Scientist: A leucine on a loop of the target, between a proline-isoleucine pair and a phenylalanine, stands out at this site. The protein is proline iminopeptidase from the Telluria group, and the binder is a 64-residue minibinder.

Target: MDQGITAPLRFGLSERIIQSLTEVFSRFPEVEEVLVHGSRATGGYKPHSDIDLAVIAPAMTEREFSRLWNMLDDLPILFKLDVVLFEQVTRPALKQNIQDKGVPLYRRADLDQPGPGEPGDPGRTGTVR

Starting binder: SKEELIKFFEQAQEVLDAYYENGWENLSEEEKEIFIKSFGVYPPSEKVRAKAKNFKREFYSYNF

This is the structural model for those sequences.
């Protein structure tokens, strides 16, 4: 994890909130990566600042994105979530900011990493290893 | 005031986190009071998600 365990809270968010978000993302195979952007990525956030998320999912349909958003909206998290599908961002400044300043919250590829010394078994479970 | 609402929001978020992390029985009496004041639920129930959603909706309806 790029943010050290001894550092302050990641993005100013409790571990419960981060785990709740990433658990939802893990249920959508089309989601390749999610970046935090905006004030929580740069450190200029206020106590009630939105959680700005950019979802990188080139294969995700609009229907699937709506389902993802509904699951996120249902979480018991008081912060307002601002969730964009990166491939549909049209504003150049926003897109550039996400690319330049976005900080990974979730990466699907990290779930697929085999343990040390194990075969490249794609059926590997997401155990505590 | 706006400052009081923001402080209330912070307290509500903290007790909500504590509830999901530790369970109702492990909250202090002060945390339980804040939780009930914020979400209007007595012993933990399935309604916490809906009450948190209502709290969120009410908070963000103010012009901040």
């Amino acid at each position: 994890m790029d943010q050290g365990i001894t550092a302050p809270l990641r993005f100013g968010l409790s571990e419960r909130i981060i785990q709740s978000l990433t658990e939802v993302f893990s249920r959508f195979p089309e989601v390749e990566e999610v970046l935090v952007h905006g004030s929580r990525a740069t450190g200029g956030y206020k106590p009630h600042s939105d959680i700005d998320l950019a979802v990188i999912a080139p294969a995700m349909t609009e229907r699937e994105f709506s389902r993802l958003w509904n699951m996120l909206d249902d979480l018991p998290i008081l912060f307002k979530l601002d969730v964009v599908l990166f491939e549909q961002v049209t504003r150049p400044a926003l897109k550039q900011n996400i690319q330049d300043k976005g900080v990974p919250l979730y990466r699907r590829a990290d779930l697929d990493q085999p343990g040390p010394g194990e075969p490249g078994d794609p059926g590997r479970t997401g155990t505590v290893r | 005031s706006k400052e009081e609402l923001i402080k209330f929001f912070e307290q509500a978020q903290e007790v909500l986190d504590a509830y999901y992390e530790n369970g109702w029985e492990n909250l202090s009496e002060e945390e339980k009071e804040i939780f009930i004041k914020s979400f209007g639920v007595y012993p933990p129930s399935e309604k916490v998600r809906a009450k948190a959603k209502n709290f969120k909706r009410e908070f963000y309806s103010y012009n901040f």

Colleague: That is the target's Leu78, and the binder's first and third helices supply most of the contacts around it. Every structure and outcome we discuss is computed, not measured.

Scientist: Each mutant is compared with the incumbent, the best design so far, and all mutations are in the binder. What does E21Y/F39W/Y60I do?

Colleague: It brings a large predicted loss, with no reliable placement on the target. In the starting binder, Glu21 lies against the target's Arg16, Phe39 meets Leu78, and Tyr60 hydrogen-bonds to the backbone of His48 and Lys80. Isoleucine cannot make those bonds and tryptophan may crowd Leu78, but the effects cannot be separated.

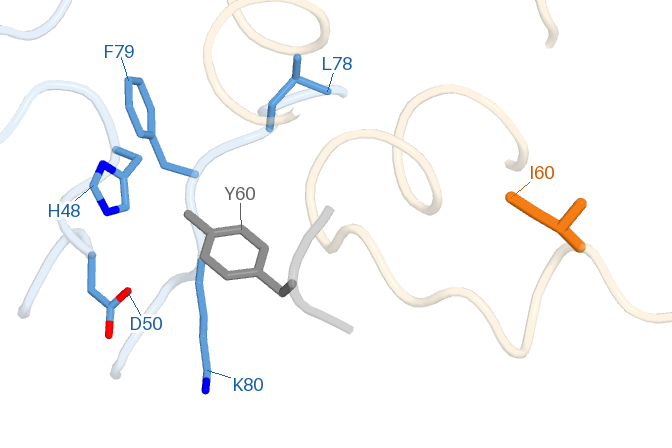
Y60I overlaid on the incumbent's pose near His48, Phe79 and Lys80, with the old side chain gray, the new one orange and target residues blue. These views use one predicted model apiece and draw its polar contacts as dashes; the text follows the consensus of the predictions, so the two can differ.

Scientist: And A52F, in the third helix?

Colleague: Predicted binding is weaker. Ala52 rests on the target's Pro76, and phenylalanine keeps that contact while also reaching Leu78. The added contact does not explain a loss, though a rigid ring may be awkward to fit here.

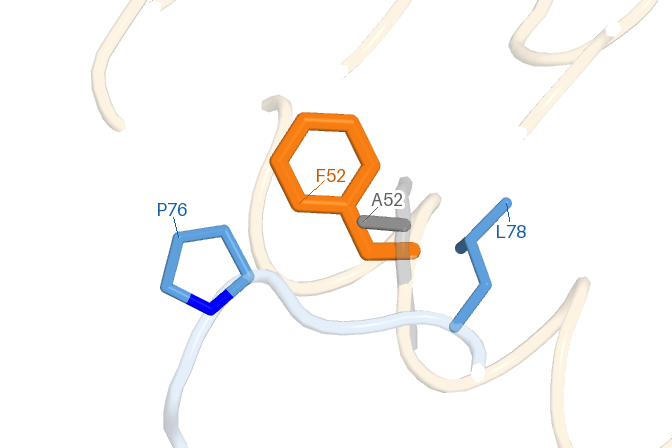
A52F beside the target's Pro76 and Leu78.

Scientist: How does I6V/E10R fare?

Colleague: It is predicted to be very harmful, and the model cannot settle on a pose. In the first helix, Ile6 covers the target's His48 and Glu10 leans on Pro47. Valine shortens the hydrophobic reach, while arginine reverses a charge near the target's Lys46. Either could be responsible.

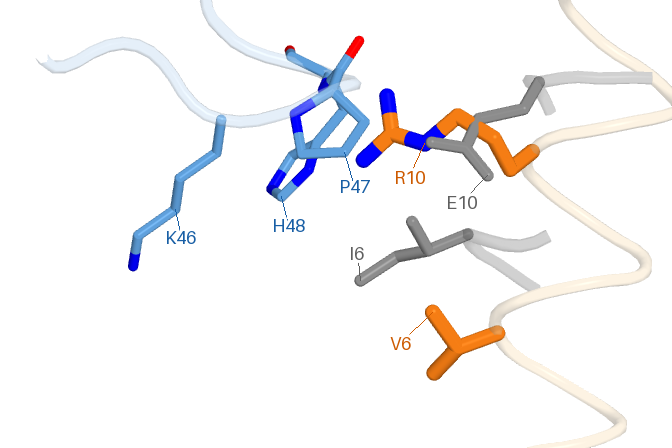
I6V/E10R overlaid on the incumbent's pose near the target's Lys46, Pro47 and His48.

Scientist: What about E10Q/D17L/F59W?

Colleague: Predicted binding is greatly reduced, and the docking becomes uncertain. The binder's Asp17 hydrogen-bonds to the target's Ser14 and forms a salt bridge with Arg16, and leucine can do neither. That is a plausible cause, but the mutant also neutralizes Glu10 beside Pro47 and enlarges Phe59 against His48.

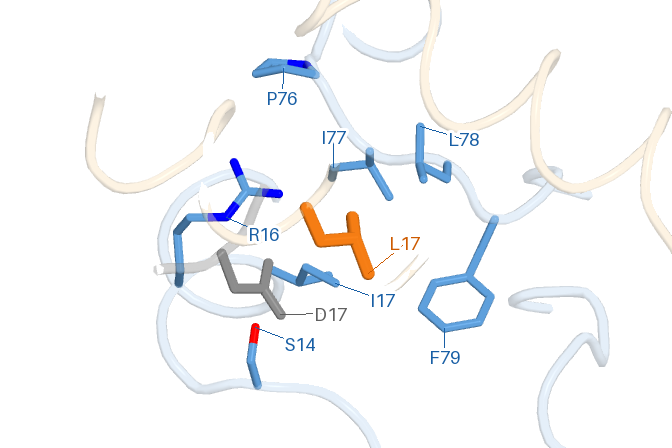
D17L overlaid on the incumbent's pose near the target's Ser14, Arg16 and Ile17.

Scientist: Take D17Q/A52H/Y60L.

Colleague: That is a large predicted loss, without a trustworthy pose. Glutamine can hydrogen-bond but has no charge to pair with the target's Arg16. Histidine puts a polar ring where Ala52 meets Pro76, and leucine gives up Tyr60's bonds to the target backbone. Any of these could contribute.

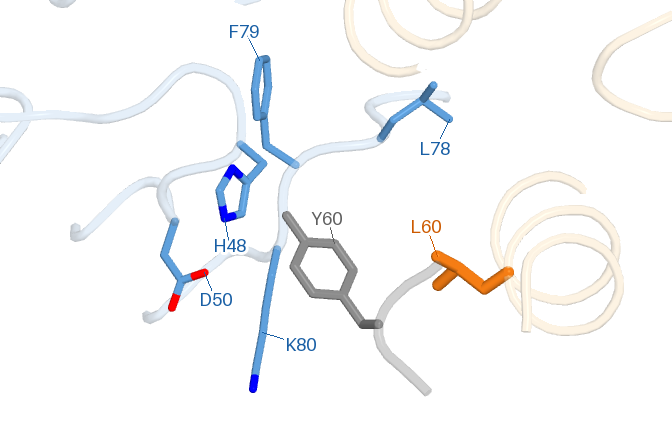
Y60L overlaid on the incumbent's pose near the target's His48, Phe79 and Lys80.

Scientist: What happens with Q13A/F39I/Y60F?

Colleague: Predicted binding is much weaker, and no convincing complex emerges. The binder's Gln13 hydrogen-bonds to the backbone of Leu78 and lies against both Leu78 and Phe79, so alanine removes a polar anchor and some bulk. Position 39 loses its ring beside Leu78, and position 60 keeps its ring but loses the hydroxyl. I suspect the missing hydrogen bonds, though nothing isolates them.

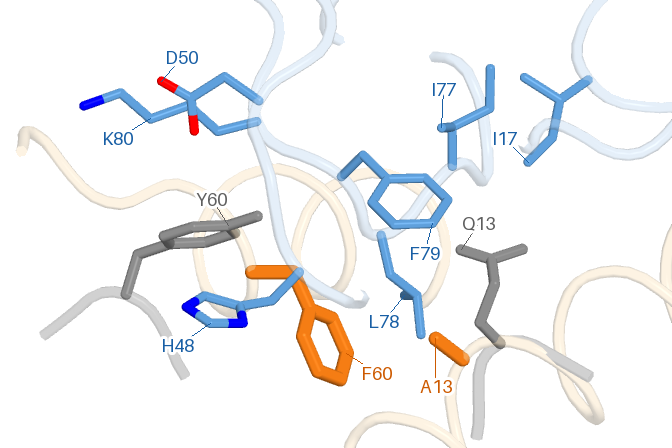
Q13A and Y60F overlaid on the incumbent's pose near the target's His48, Leu78, Phe79 and Lys80.

Scientist: And L16I/D17N?

Colleague: The pair is predicted to be strongly harmful, leaving the binder's position unresolved. Its Leu16 sits against the target's Pro76 and Leu78, and isoleucine moves the branch closer to the helix backbone. Asparagine keeps Asp17's shape without the charge that pairs with Arg16. Even modest changes in shape or charge seem costly here.

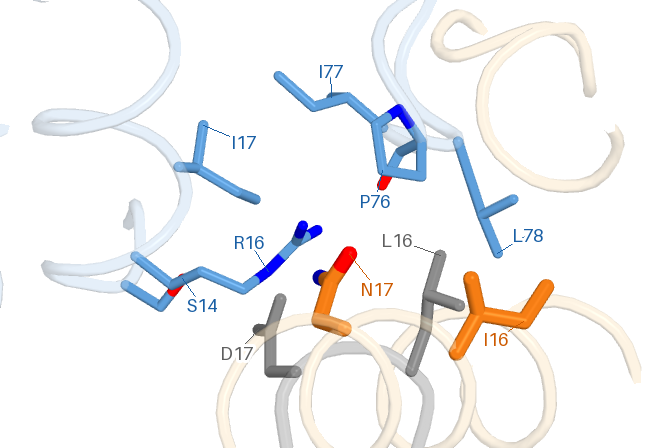
L16I/D17N overlaid on the incumbent's pose near the target's Ser14, Arg16, Pro76 and Leu78.

Scientist: What does L16K do by itself?

Colleague: Predicted binding drops sharply, and there is no dependable pose. Lysine brings a positive charge to the nonpolar surface of Pro76 and Leu78, close to the target's Arg16. As a single mutation, it supports the inference that the binder needs a hydrophobic side chain here.

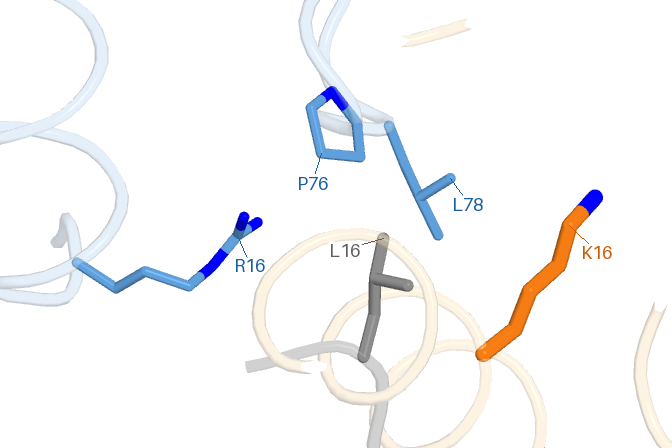
L16K overlaid on the incumbent's pose near the target's Arg16, Pro76 and Leu78.

Scientist: How about Q13I/L16M/R49M?

Colleague: The predicted loss is large, with the arrangement of the complex left in doubt. Gln13 and Arg49 hydrogen-bond to the target backbone at Leu78 and Asp74, respectively, and their replacements cannot. Methionine also swaps Leu16's branched shape for a flexible chain. Hydrophobic bulk apparently does not substitute for those specific interactions, though no one mutation can be blamed.

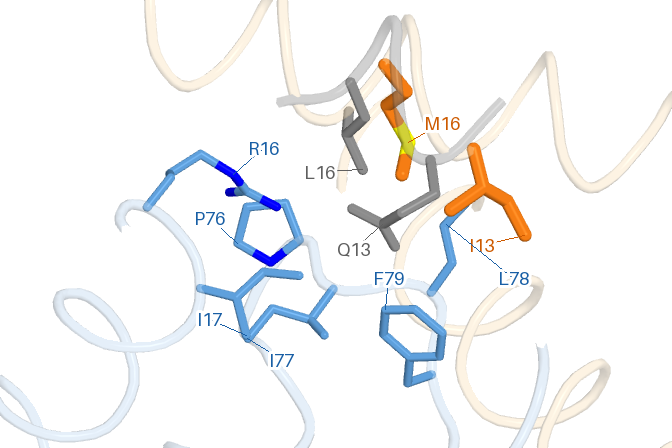
Q13I and L16M overlaid on the incumbent's pose near the target's Pro76, Leu78 and Phe79.

Scientist: What comes of E31Q/E46G/A52I?

Colleague: Predicted binding is improved, and this becomes the incumbent with all three mutations. Position 31 in the second helix and position 46 in a loop have no steady target contact before or after. Ile52 stays on the target's Pro76 and may fit it better than either alanine or a bulky ring. Losing two negative charges could also matter, so the credit is shared. The gain comes despite the binder's Lys53 losing its salt bridge to Asp73.

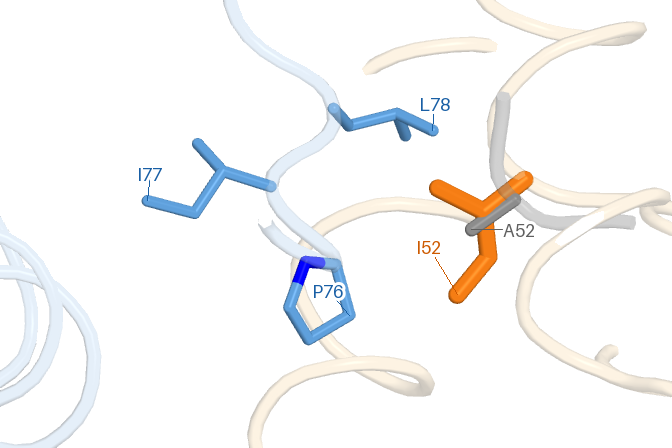
A52I beside the target's Pro76, Ile77 and Leu78.

Scientist: On that design, what does F9Y do?

Colleague: It is predicted to be harmful. Tyr9 keeps phenylalanine's contacts with the target's His48, Leu78 and Phe79 and adds hydrogen bonds to the backbone of Leu78 and Phe79. The binder's Lys56 also gains backbone bonds, but its Phe59 leaves His48. That lost packing, or the cost of burying a hydroxyl, may outweigh the new bonds.

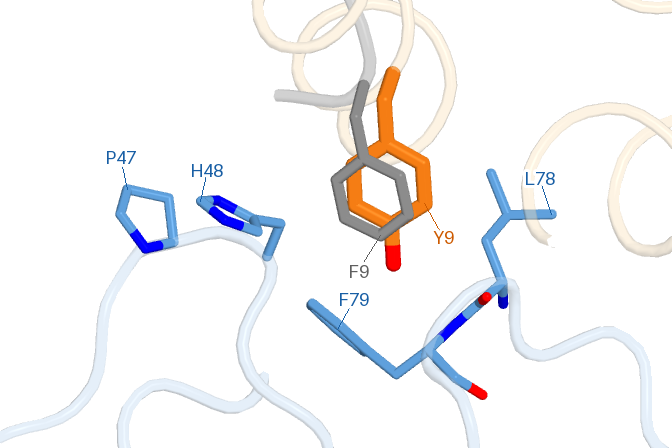
F9Y among the target's Pro47, His48, Leu78 and Phe79.

Scientist: And L16F/Y60R?

Colleague: Predicted binding is far weaker, and the pose is unreliable. Phenylalanine may be too bulky where Leu16 meets the target's Leu78. Arginine replaces the Tyr60 ring that lies along Phe79 and Lys80, putting a positive charge near that lysine. Both are plausible problems.

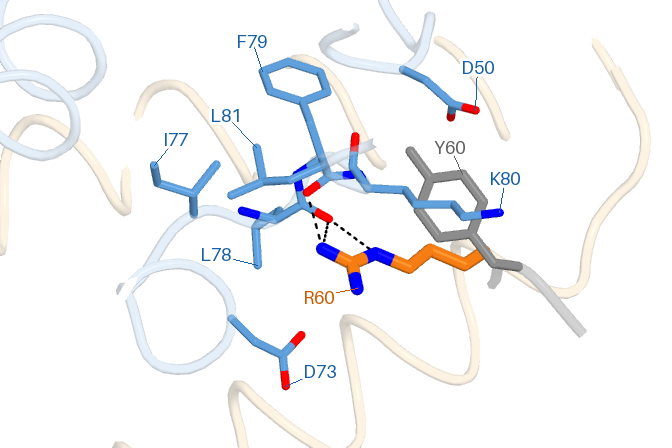
Y60R near the target's Asp50, Phe79 and Lys80.

Scientist: What about L16V/K53R/F55N?

Colleague: It gives a large predicted loss and no clear binding mode. Leu16 and Phe55 both touch the target's Leu78, and the mutant shrinks one and makes the other small and polar. Lys53 pairs with Asp74 in the incumbent, and arginine preserves that charge. Reduced cover for Leu78 seems the likelier cause.

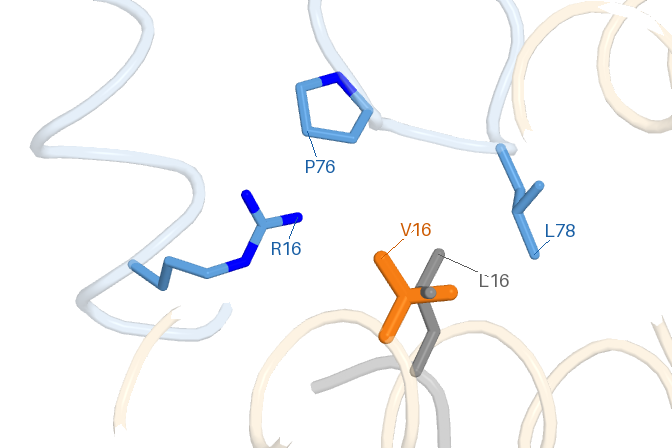
L16V near the target's Arg16, Pro76 and Leu78.

Scientist: How does Q13D/Y20V/F64Y come out?

Colleague: It is predicted to be severely harmful, with no credible docked structure. Aspartate puts a short, charged group where Gln13 meets the target's Leu78 and Phe79. Valine lacks the broad ring that Tyr20 lays across Arg16 and Pro76. The terminal Phe64 only grazes His48, so I suspect the other two mutations more.

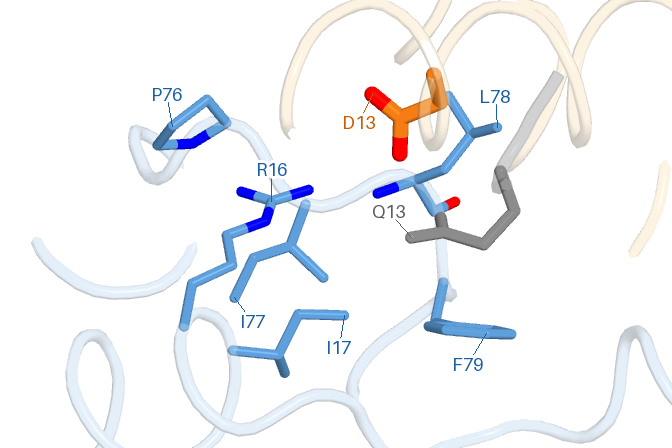
Q13D overlaid on the incumbent's pose near the target's Ile17, Leu78 and Phe79.

Scientist: What is the effect of E14K, in the first helix?

Colleague: Predicted binding is stronger, so Lys14 joins the incumbent. Neither side chain makes a lasting target contact. Elsewhere, the binder's Asp17 gains packing against Arg16, and Tyr60 gains a hydrogen bond to the Leu78 backbone while leaving Phe79. The effect seems indirect, perhaps through overall charge or the helix itself.

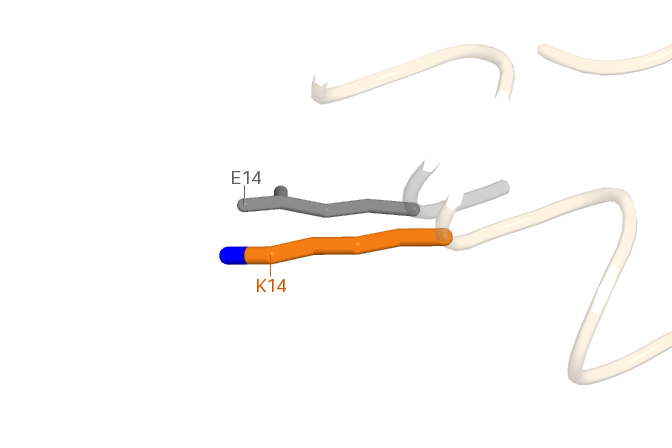
E14K, with no target residue close enough to be drawn.

Scientist: And F8L/S45K?

Colleague: That is a predicted gain, and both mutations are carried forward. Position 8 in the first helix and position 45 in a loop stay out of steady contact with the target, and Asp17 loses its recent packing against Arg16. The contacts do not explain the result. A change in the binder's own packing or charge might.

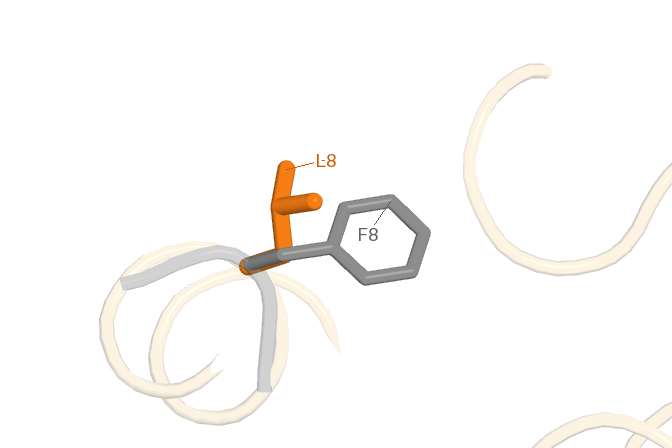
F8L, with no target residue near enough to show.

Scientist: What does A12N do?

Colleague: Predicted binding is reduced. Both side chains only brush the target's Leu78, and the binder's Tyr60 actually regains a backbone bond to His48 and contact with Phe79. Those contacts do not account for the loss. Asparagine is more polar than alanine and less suited to a helix, which may be the reason.

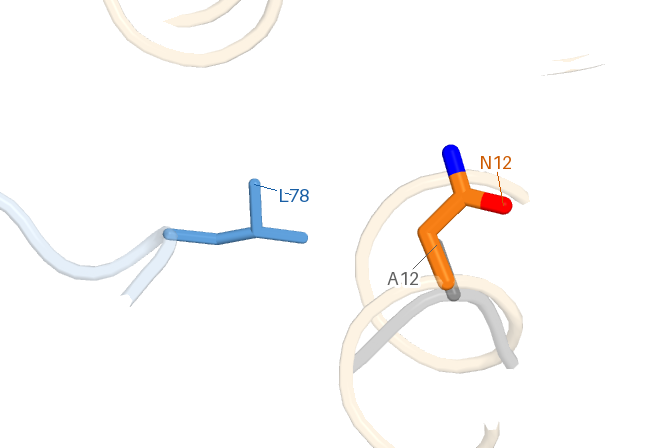
A12N beside the target's Leu78.

Scientist: Which design is best overall?

Colleague: The one carrying F8L/E14K/E31Q/S45K/E46G/A52I. Its predicted binding is far stronger than the starting binder's, and its interface is modelled confidently. Of the mutated positions, only 52 steadily touches the target.

Final binder: SKEELIKLFEQAQKVLDAYYENGWENLSEEQKEIFIKSFGVYPPKGKVRAKIKNFKREFYSYNF

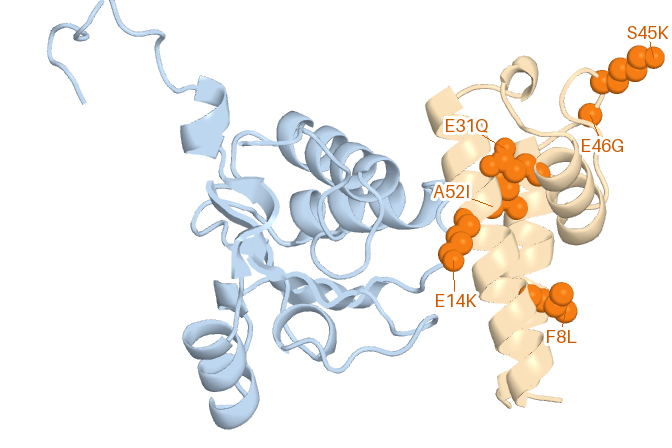
The final complex, with the target pale blue, the binder pale orange and side chains that differ from the start as orange spheres.

Scientist: So what does this target want from a binder?

Colleague: The predictions favor hydrophobic cover for the target's Leu78, supplied by the binder's Phe9, Leu16, Phe39 and Phe55. Ile6, Phe9 and Phe59 cover His48, while Tyr20 and Ile52 rest on Pro76.

They also favor keeping the polar anchors around that patch. The binder's Gln13, Lys56 and Tyr60 hydrogen-bond to the loop backbone from Ile77 to Lys80. Its acidic Asp17 meets Ser14 and Arg16, and its basic Arg49 and Lys53 meet Asp74. The case for these anchors rests on modelled contacts and combined mutations, so their individual worth is uncertain.

The clearest things to avoid are lysine at binder position 16, phenylalanine at 52, tyrosine at 9 and asparagine at 12. Extra contacts alone do not guarantee a predicted gain. The predictions favor preserving the central interface and adjusting positions outside it, where every retained mutant makes the binder's net charge more positive.